# Editing a nanobody against a PBP domain-containing protein

The target is a PBP domain-containing protein from Emiliania huxleyi.

Target sequence: LKLRAGGASFPAAMYRDITFAYSFLHPTTGGVDISYHSVGSSAGKRWIVDGSRRCDGARPCVTLDWAASDSLLTESDYAAYPDLRMFPTMAGAVVPIFNLPGFREGEDLLLTPALVSKVFRGAVTHWDDPEIVSINPHLALPSARIVLCVRADGSGTTEIFKKALSAFEPEFAERVGASSNAKWGPTNVTRRRLNSGVASFVAHTPFALGYSVLAEARNAGLPFATL

Starting nanobody, numbered sequentially along the chain: EVQLVESGGGLVQAGGSLRLFCAASGFTIGSYWIAWLRQAPGKRREWVALILTDGDTYYADSVKDRFTISRDNAKNTVSLQMNSLKPEDTAIYFCARNKINRADLWGQGTQVTVSS

Co-folded model of the target and the binder:
Amino acid sequence: LKLRAGGASFPAAMYRDITFAYSFLHPTTGGVDISYHSVGSSAGKRWIVDGSRRCDGARPCVTLDWAASDSLLTESDYAAYPDLRMFPTMAGAVVPIFNLPGFREGEDLLLTPALVSKVFRGAVTHWDDPEIVSINPHLALPSARIVLCVRADGSGTTEIFKKALSAFEPEFAERVGASSNAKWGPTNVTRRRLNSGVASFVAHTPFALGYSVLAEARNAGLPFATL
Amino acid sequence: EVQLVESGGGLVQAGGSLRLFCAASGFTIGSYWIAWLRQAPGKRREWVALILTDGDTYYADSVKDRFTISRDNAKNTVSLQMNSLKPEDTAIYFCARNKINRADLWGQGTQVTVSS
Repeated sequence: LKLRAGGASFPAAMYRDITFAYSFLHPTTGGVDISYHSVGSSAGKRWIVDGSRRCDGARPCVTLDWAASDSLLTESDYAAYPDLRMFPTMAGAVVPIFNLPGFREGEDLLLTPALVSKVFRGAVTHWDDPEIVSINPHLALPSARIVLCVRADGSGTTEIFKKALSAFEPEFAERVGASSNAKWGPTNVTRRRLNSGVASFVAHTPFALGYSVLAEARNAGLPFATL
Repeated sequence: EVQLVESGGGLVQAGGSLRLFCAASGFTIGSYWIAWLRQAPGKRREWVALILTDGDTYYADSVKDRFTISRDNAKNTVSLQMNSLKPEDTAIYFCARNKINRADLWGQGTQVTVSS
């Protein structure tokens, strides 16, 4: 028996480890083979509810037995597909991740949620901005532009992050809003696919700031800001 | 056994030049990002320059066009050429090896003093 799954990149490493271990620990279960494809929350939600449309010629045709998402199905999704169920499997945090050369072991970067909102909407553009310096007086913050990295693909992680920023800063809610999409208004950003793509970009780019899930930040060895 | 050692500091008059060296032992310097930082008495540490593994360089605005960071892989060193020195450049200069997560190796520093 083969089961295909896909969706959010947040749980991908955990799901792969669990499904791999299951195949070795339970040989009497009939040899269930489970594969998980990290394709993003939006793709996972779309493919589990609308299998006939994912073969539209421009995209891979994928049949899913289950999907994972960082964000919920809507009331209209449940109305259209009343036999779908969601249940929580794990929890984690969406964190701002950064790469600032010259930080000592034990030094932490503080960024208030309102300040993170200002950075991601383009109101604060440099690491040595007075608002950042004032809450990090002991850090060697560089006179350098912040290199922003966001998700290129539709993402429940992005939706969670934008919802948080919108809740803490009304102007972010007004100018950017809360969505899973890759649109950030007029802010100049670099885009990468999946949580791992953002983490990899930040890990290889000095002065970069992005967001990802805590597990991915730790896997990449990246520091994340304290809120 | 694994260390960075700075050298080349000293006293120089304003407008003068000085070259600092950062020598690595126990590891290949070109495999890491190497930063120069400085700290004047009573002031916080200040980032100055950075060289990446691919050779790309970055500079603080206060030193841009006056300082040049470079790497000599054969000698396993990174250097900082400092031109048009000003009294405000007076500090202890440190080089630091940077991994993705943090600077994990530091030299003890070399004093640069710029007299007016």

All structures and effects on binding here are computed estimates, not measurements.

## L50F and I100F

The sequence containing L50F and I100F is predicted to bind far more loosely. In the starting binder, L50 in CDR2 rests against target P101, P206 and F207, while I100 in CDR3 meets target L222. The mutant cannot be placed reliably, so either ring could be responsible. The starting design remains the parent sequence.

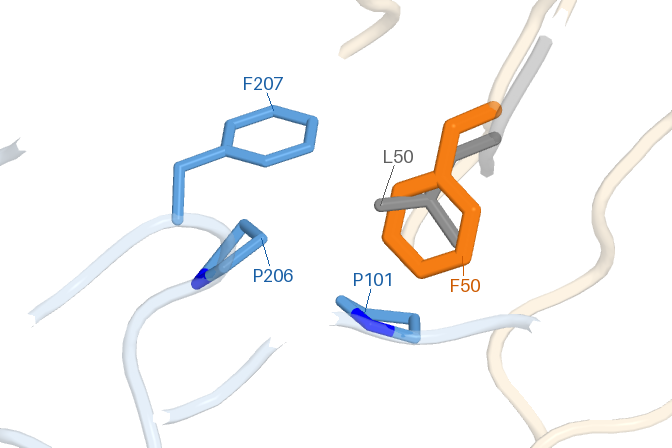
L50F near target P101, P206 and F207, with the old side chain gray, the new one orange and target residues blue. Throughout, dashed lines are the polar contacts of just the one model drawn; only those that persist from model to model count as bonds in the text.

## I100V and R102K

With I100V and R102K, both in CDR3, the binder is expected to bind about as before. The shorter V100 only grazes target A220 through P223. Binder R102 lies against target F103 and P223 and hydrogen-bonds to the backbone of R104 and E107, whereas the lysine forms a salt bridge with target E105. Gains and losses may cancel, and neither edit is kept.

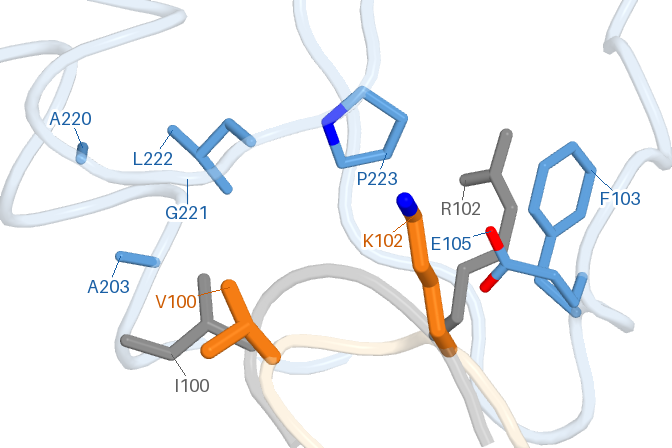
R102K and I100V with target F103, E105, L222 and P223.

## L50R and N98G

The L50R, N98G mutant's predicted affinity falls sharply, and no dependable binding mode emerges. Arginine would bring a charge to the nonpolar target patch of P101, P206 and F207. In CDR3, glycine removes a side chain that hydrogen-bonds to the backbone of target G102. Either could be costly, and both are dropped.

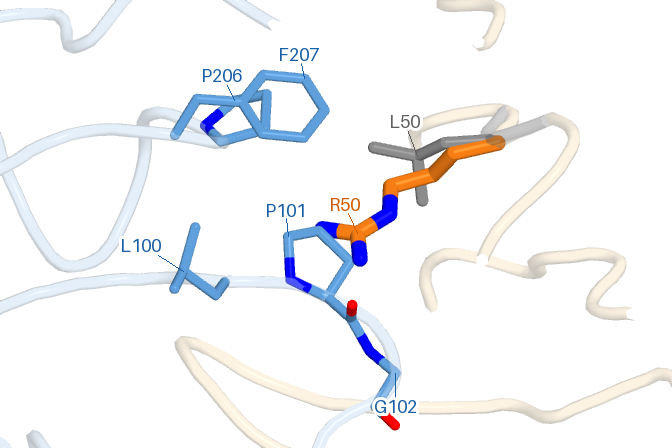
L50R laid onto the parent's pose, near target P101, P206 and F207.

## L50W and R102Y

Applied together, L50W and R102Y yield a tighter predicted binder. W50 keeps the leucine's partners and also reaches target L100. Y102 gives up the arginine's hydrogen bonds but lies along target F103, R104, E105 and P223. Broader contact by the two rings plausibly explains the gain, though their shares cannot be separated. This mutant becomes the parent sequence.

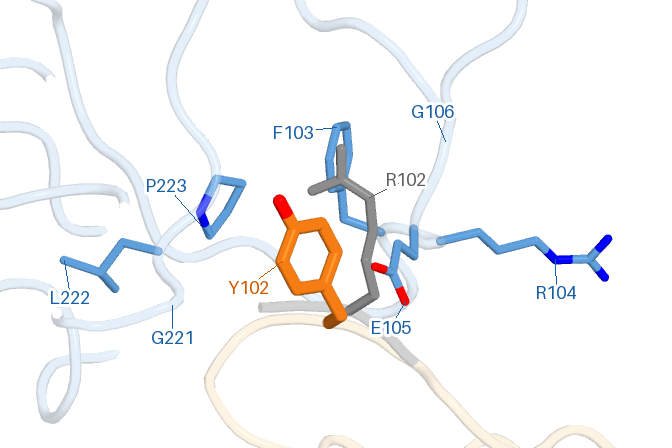
R102Y with target F103, R104, E105 and P223.

## W50V and N101W

For W50V with N101W, the predicted outcome is a loss of affinity. V50 retains target P101 but loses L100, P206 and F207. In CDR3, W101 adds contact with target V202 and G221 while forfeiting the hydrogen bond to target N99. The added contact apparently cannot repay these losses, and the parent sequence stands.

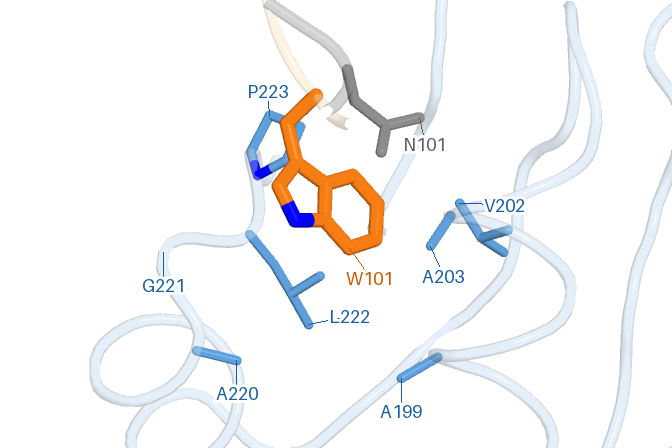
N101W with target V202, A203, G221, L222 and P223.

## N98M and N101W

The sequence containing N98M and N101W is modelled as binding much more loosely and is set aside. Binder N98 sits at the edge of contact with target N99, L100 and G102, and binder N101 nestles against target A203, L222 and P223. Enlarging both may crowd CDR3, but there is no trustworthy complex to confirm this.

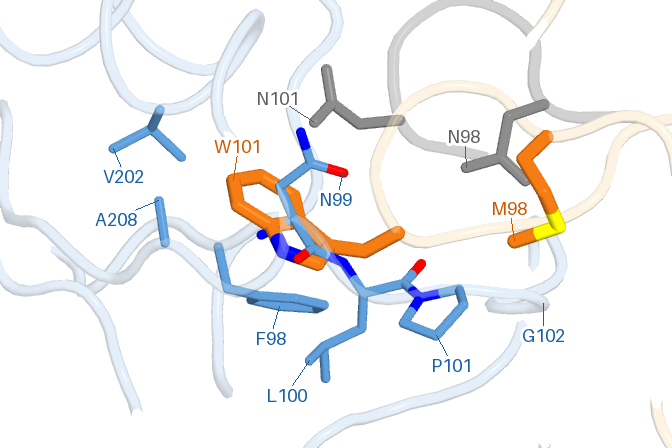
N101W and N98M superimposed on the parent's pose, beside target N99, L100, P101 and G102.

## N98L and N101L

With N98L and N101L, the binder is expected to bind far less avidly, and its placement becomes uncertain. Leucine is close to asparagine in size, but its side chain cannot reproduce binder N101's hydrogen bond to target N99. Extra hydrophobicity alone does not seem to suit this loop, and neither edit is retained.

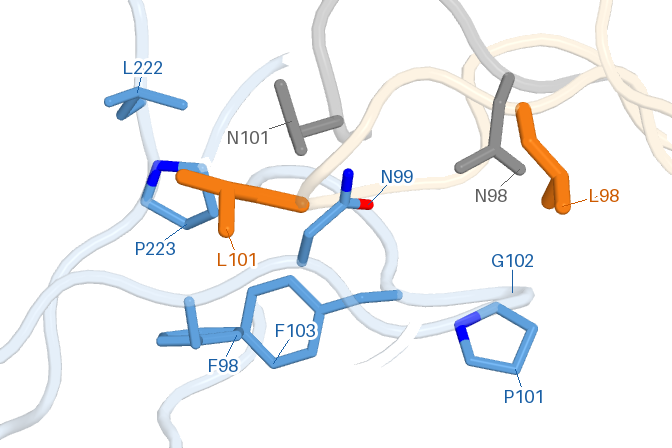
N101L and N98L laid onto the parent's pose, near target N99, G102, L222 and P223.

## W33I and W50F

The W33I, W50F mutant's computed affinity drops steeply. In the parent sequence, W33 in CDR1 covers target H204, T205 and P206, and W50 spans target L100, P101, P206 and F207. Shrinking both probably uncovers the surface around target P206, although the mutant's contacts are unresolved. Both tryptophans stay.

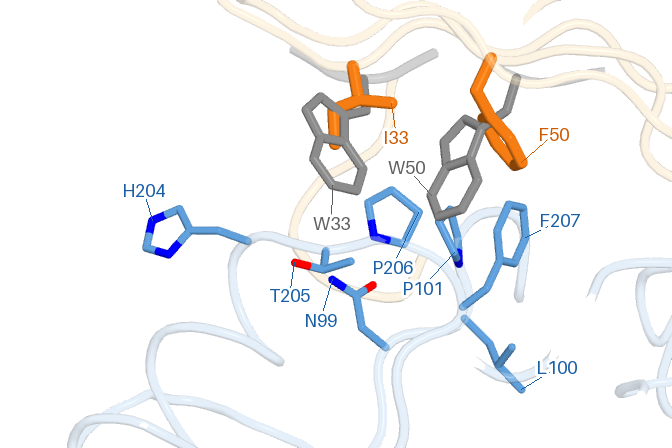
W50F and W33I with target L100, P101, H204, P206 and F207.

## Y58W and I100G

Y58W and I100G yield a far looser predicted binder, with no settled position on the target. Y58 in CDR2 leans on target P206 and F207, where a larger ring might not fit. Glycine removes the side chain touching target G221 and may make CDR3 too flexible. The pair is discarded.

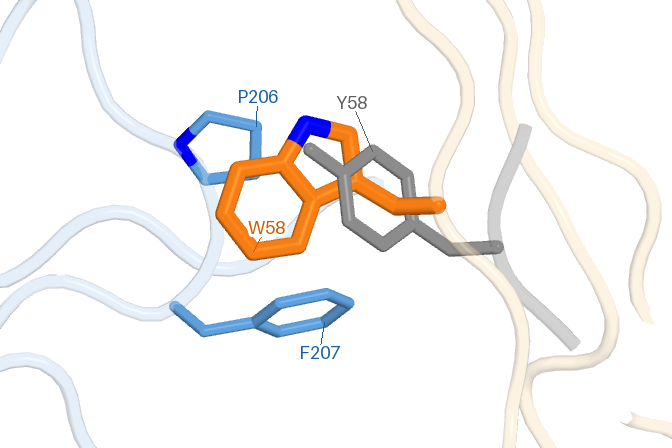
Y58W with target P206 and F207.

## W50T and L52Y

For W50T with L52Y, the prediction is a large loss of affinity. Both replaced CDR2 residues touch target P206. Threonine is probably too small to replace the tryptophan's broad face, and tyrosine may overfill the leucine's place, but no reliable structure distinguishes these explanations. The parent sequence is unchanged.

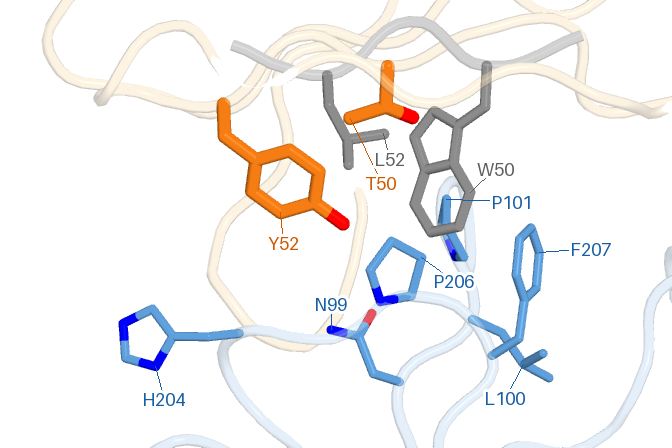
W50T and L52Y with target L100, P101, P206 and F207.

## W33Y and Y102Q

The sequence containing W33Y and Y102Q is predicted to bind much more weakly and is not kept. One edit shrinks the ring over target H204 through P206, and the other removes the ring beside target F103 and P223. Reduced aromatic surface is a plausible cause, though the new contacts cannot be determined.

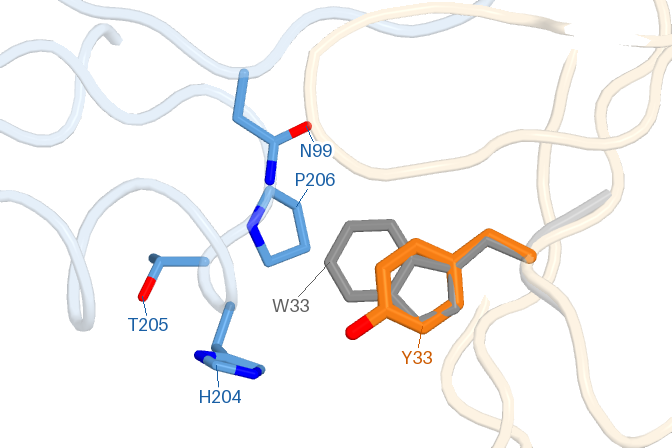
W33Y overlaid on the parent's pose, with target N99, H204, T205 and P206.

## L52W and Y59I

With L52W and Y59I in CDR2, the binder is expected to hold the target far less well, and it finds no convincing fit. Tryptophan may be too bulky where L52 meets target P206. Binder Y59 has no persistent target partner, so contacts cannot explain any effect of replacing it. Both edits are dropped.

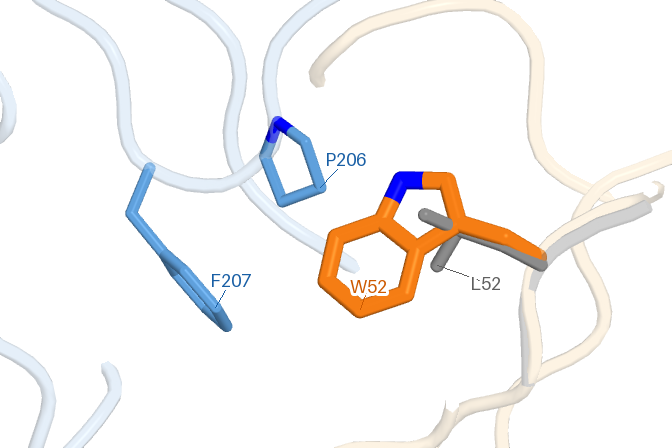
L52W laid onto the parent's pose, beside target P206 and F207.

## N98T and I100K

The N98T, I100K mutant's predicted affinity increases. T98 loses the asparagine's already faint contact with the target, and K100 only brushes target G221, which the isoleucine pressed against. Elsewhere, binder D61 hydrogen-bonds to target S143 through its side chain instead of its backbone. These changes do not clearly explain the gain. Both edits enter the parent sequence.

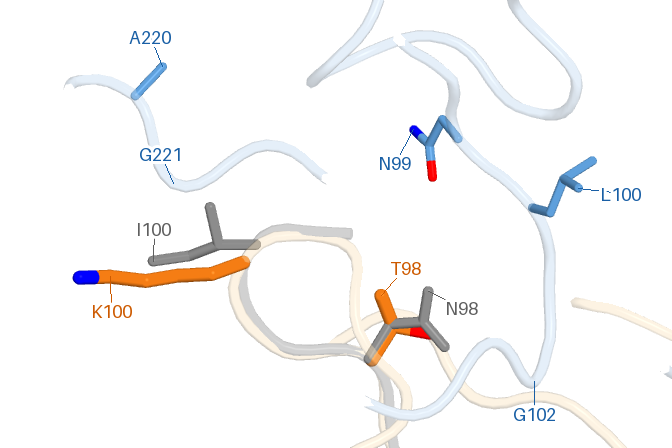
I100K and N98T with target N99, L100, G102 and G221.

## W50N and N101Y

W50N and N101Y yield a much weaker binder in the prediction, without a credible bound arrangement. Asparagine offers a small polar group to the nonpolar target L100, P101, P206 and F207. Tyrosine adds bulk where binder N101 hydrogen-bonds to target N99 and the backbone of A203. Either may hurt, and neither is adopted.

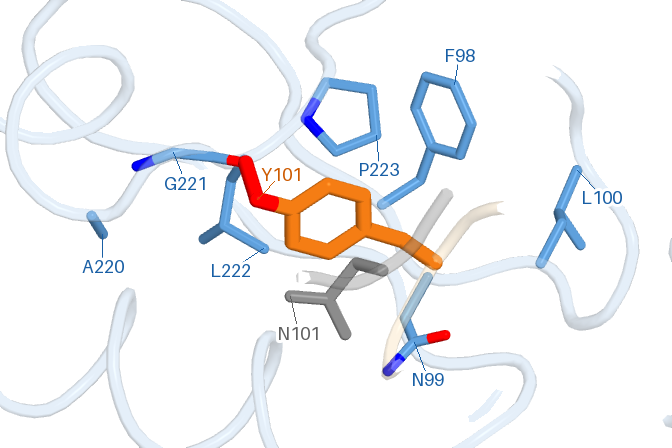
N101Y with target N99, L100, L222 and P223.

## W33F and Y102N

For W33F with Y102N, the computed outcome is a large loss of affinity, so the parent sequence stays. The mutant's geometry is uncertain, but it echoes W33Y with Y102Q: a smaller ring replaces the one over target H204 through P206, and an amide replaces the one beside target F103. Neither mutant isolates which position matters more.

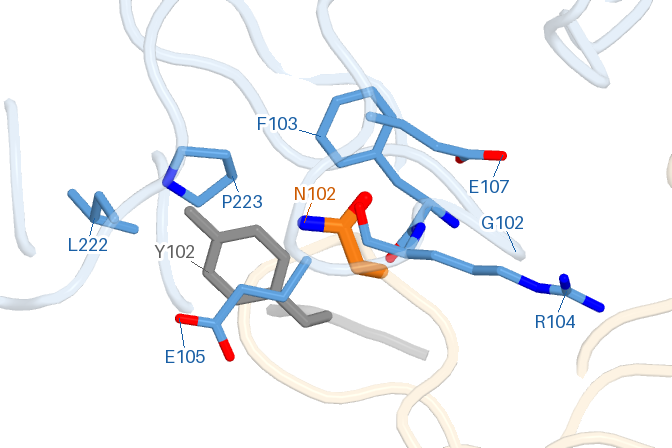
Y102N superimposed on the parent's pose, near target F103, R104, E105 and P223.

## S31D and N101G

The sequence containing S31D and N101G is predicted to bind more tightly. Position 31 in CDR1 makes no lasting target contact before or after. G101 gives up the asparagine's hydrogen bonds and only skims target N99, L100, F103 and P223, while binder Y102 gains contact with target L222. Glycine may let the neighboring ring settle more fully, though D31 could also contribute. Both edits are kept.

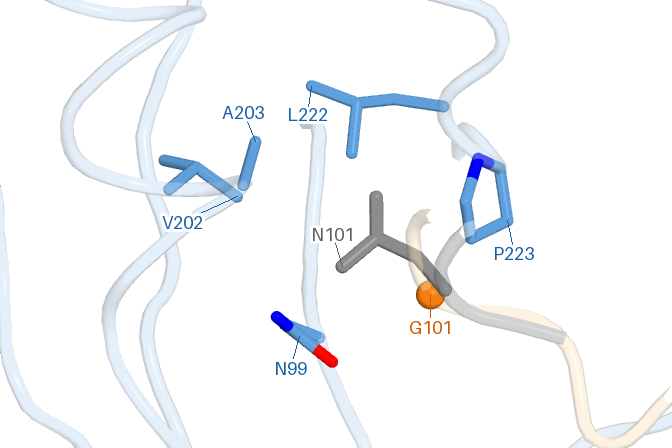
N101G with target N99, A203, L222 and P223.

## W33R and Y102W

With W33R and Y102W, the binder is expected to bind far less avidly, and where it would sit is unclear. Arginine puts a flexible, charged chain in place of the flat ring covering target N99 and H204 through P206. Tryptophan may be too large where binder Y102 fits against target F103 through E105, L222 and P223. The two effects cannot be told apart, and the parent sequence is retained.

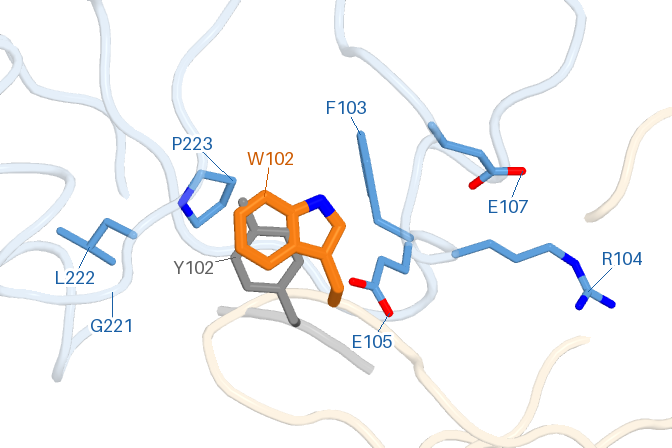
Y102W with target F103, R104, E105, L222 and P223.

## The resulting design

The best design carries S31D, L50W, N98T, I100K, N101G and R102Y. It is predicted to bind far better than the start, with a confidently modelled interface.

Final sequence: EVQLVESGGGLVQAGGSLRLFCAASGFTIGDYWIAWLRQAPGKRREWVAWILTDGDTYYADSVKDRFTISRDNAKNTVSLQMNSLKPEDTAIYFCARTKKGYADLWGQGTQVTVSS

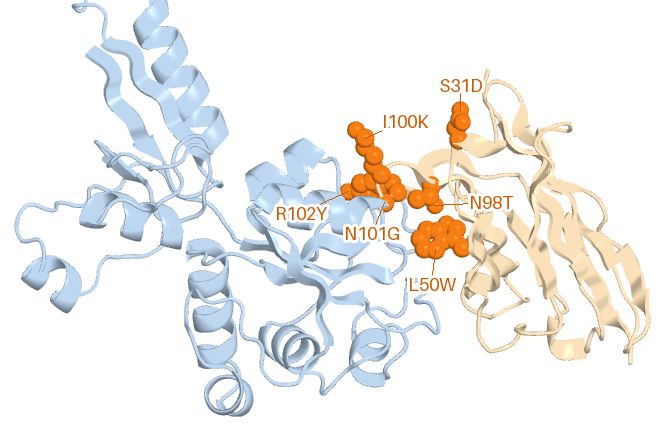
The whole final complex, with the target pale blue, the binder pale orange and side chains that differ from the start as orange spheres.

## What this target wants from a binder

The predictions favor broad aromatic cover of the target surface around P101, P206 and F207. Binder W33, W47, W50 and Y58 supply it, alongside the smaller L52. Tyrosine is favored at binder position 102, where it spans target F103 through E105, L222 and P223. Among untested binder positions, L37 and W106 meet target G102, A103 pairs backbones with target F103, and R44 and D61 hydrogen-bond to target P137 and S143, respectively.

Elsewhere in CDR3, more contact is not necessarily better: the favored T98, K100 and G101 touch the target lightly, if at all.

The predictions argue against replacing binder W33, placing small or polar residues at 50, putting rings at 52, or using large hydrophobic residues at 101. At 102, they disfavor amides and tryptophan, though each was tried only alongside a replacement of W33. Because every mutant carries two edits, these preferences are best supported as combinations.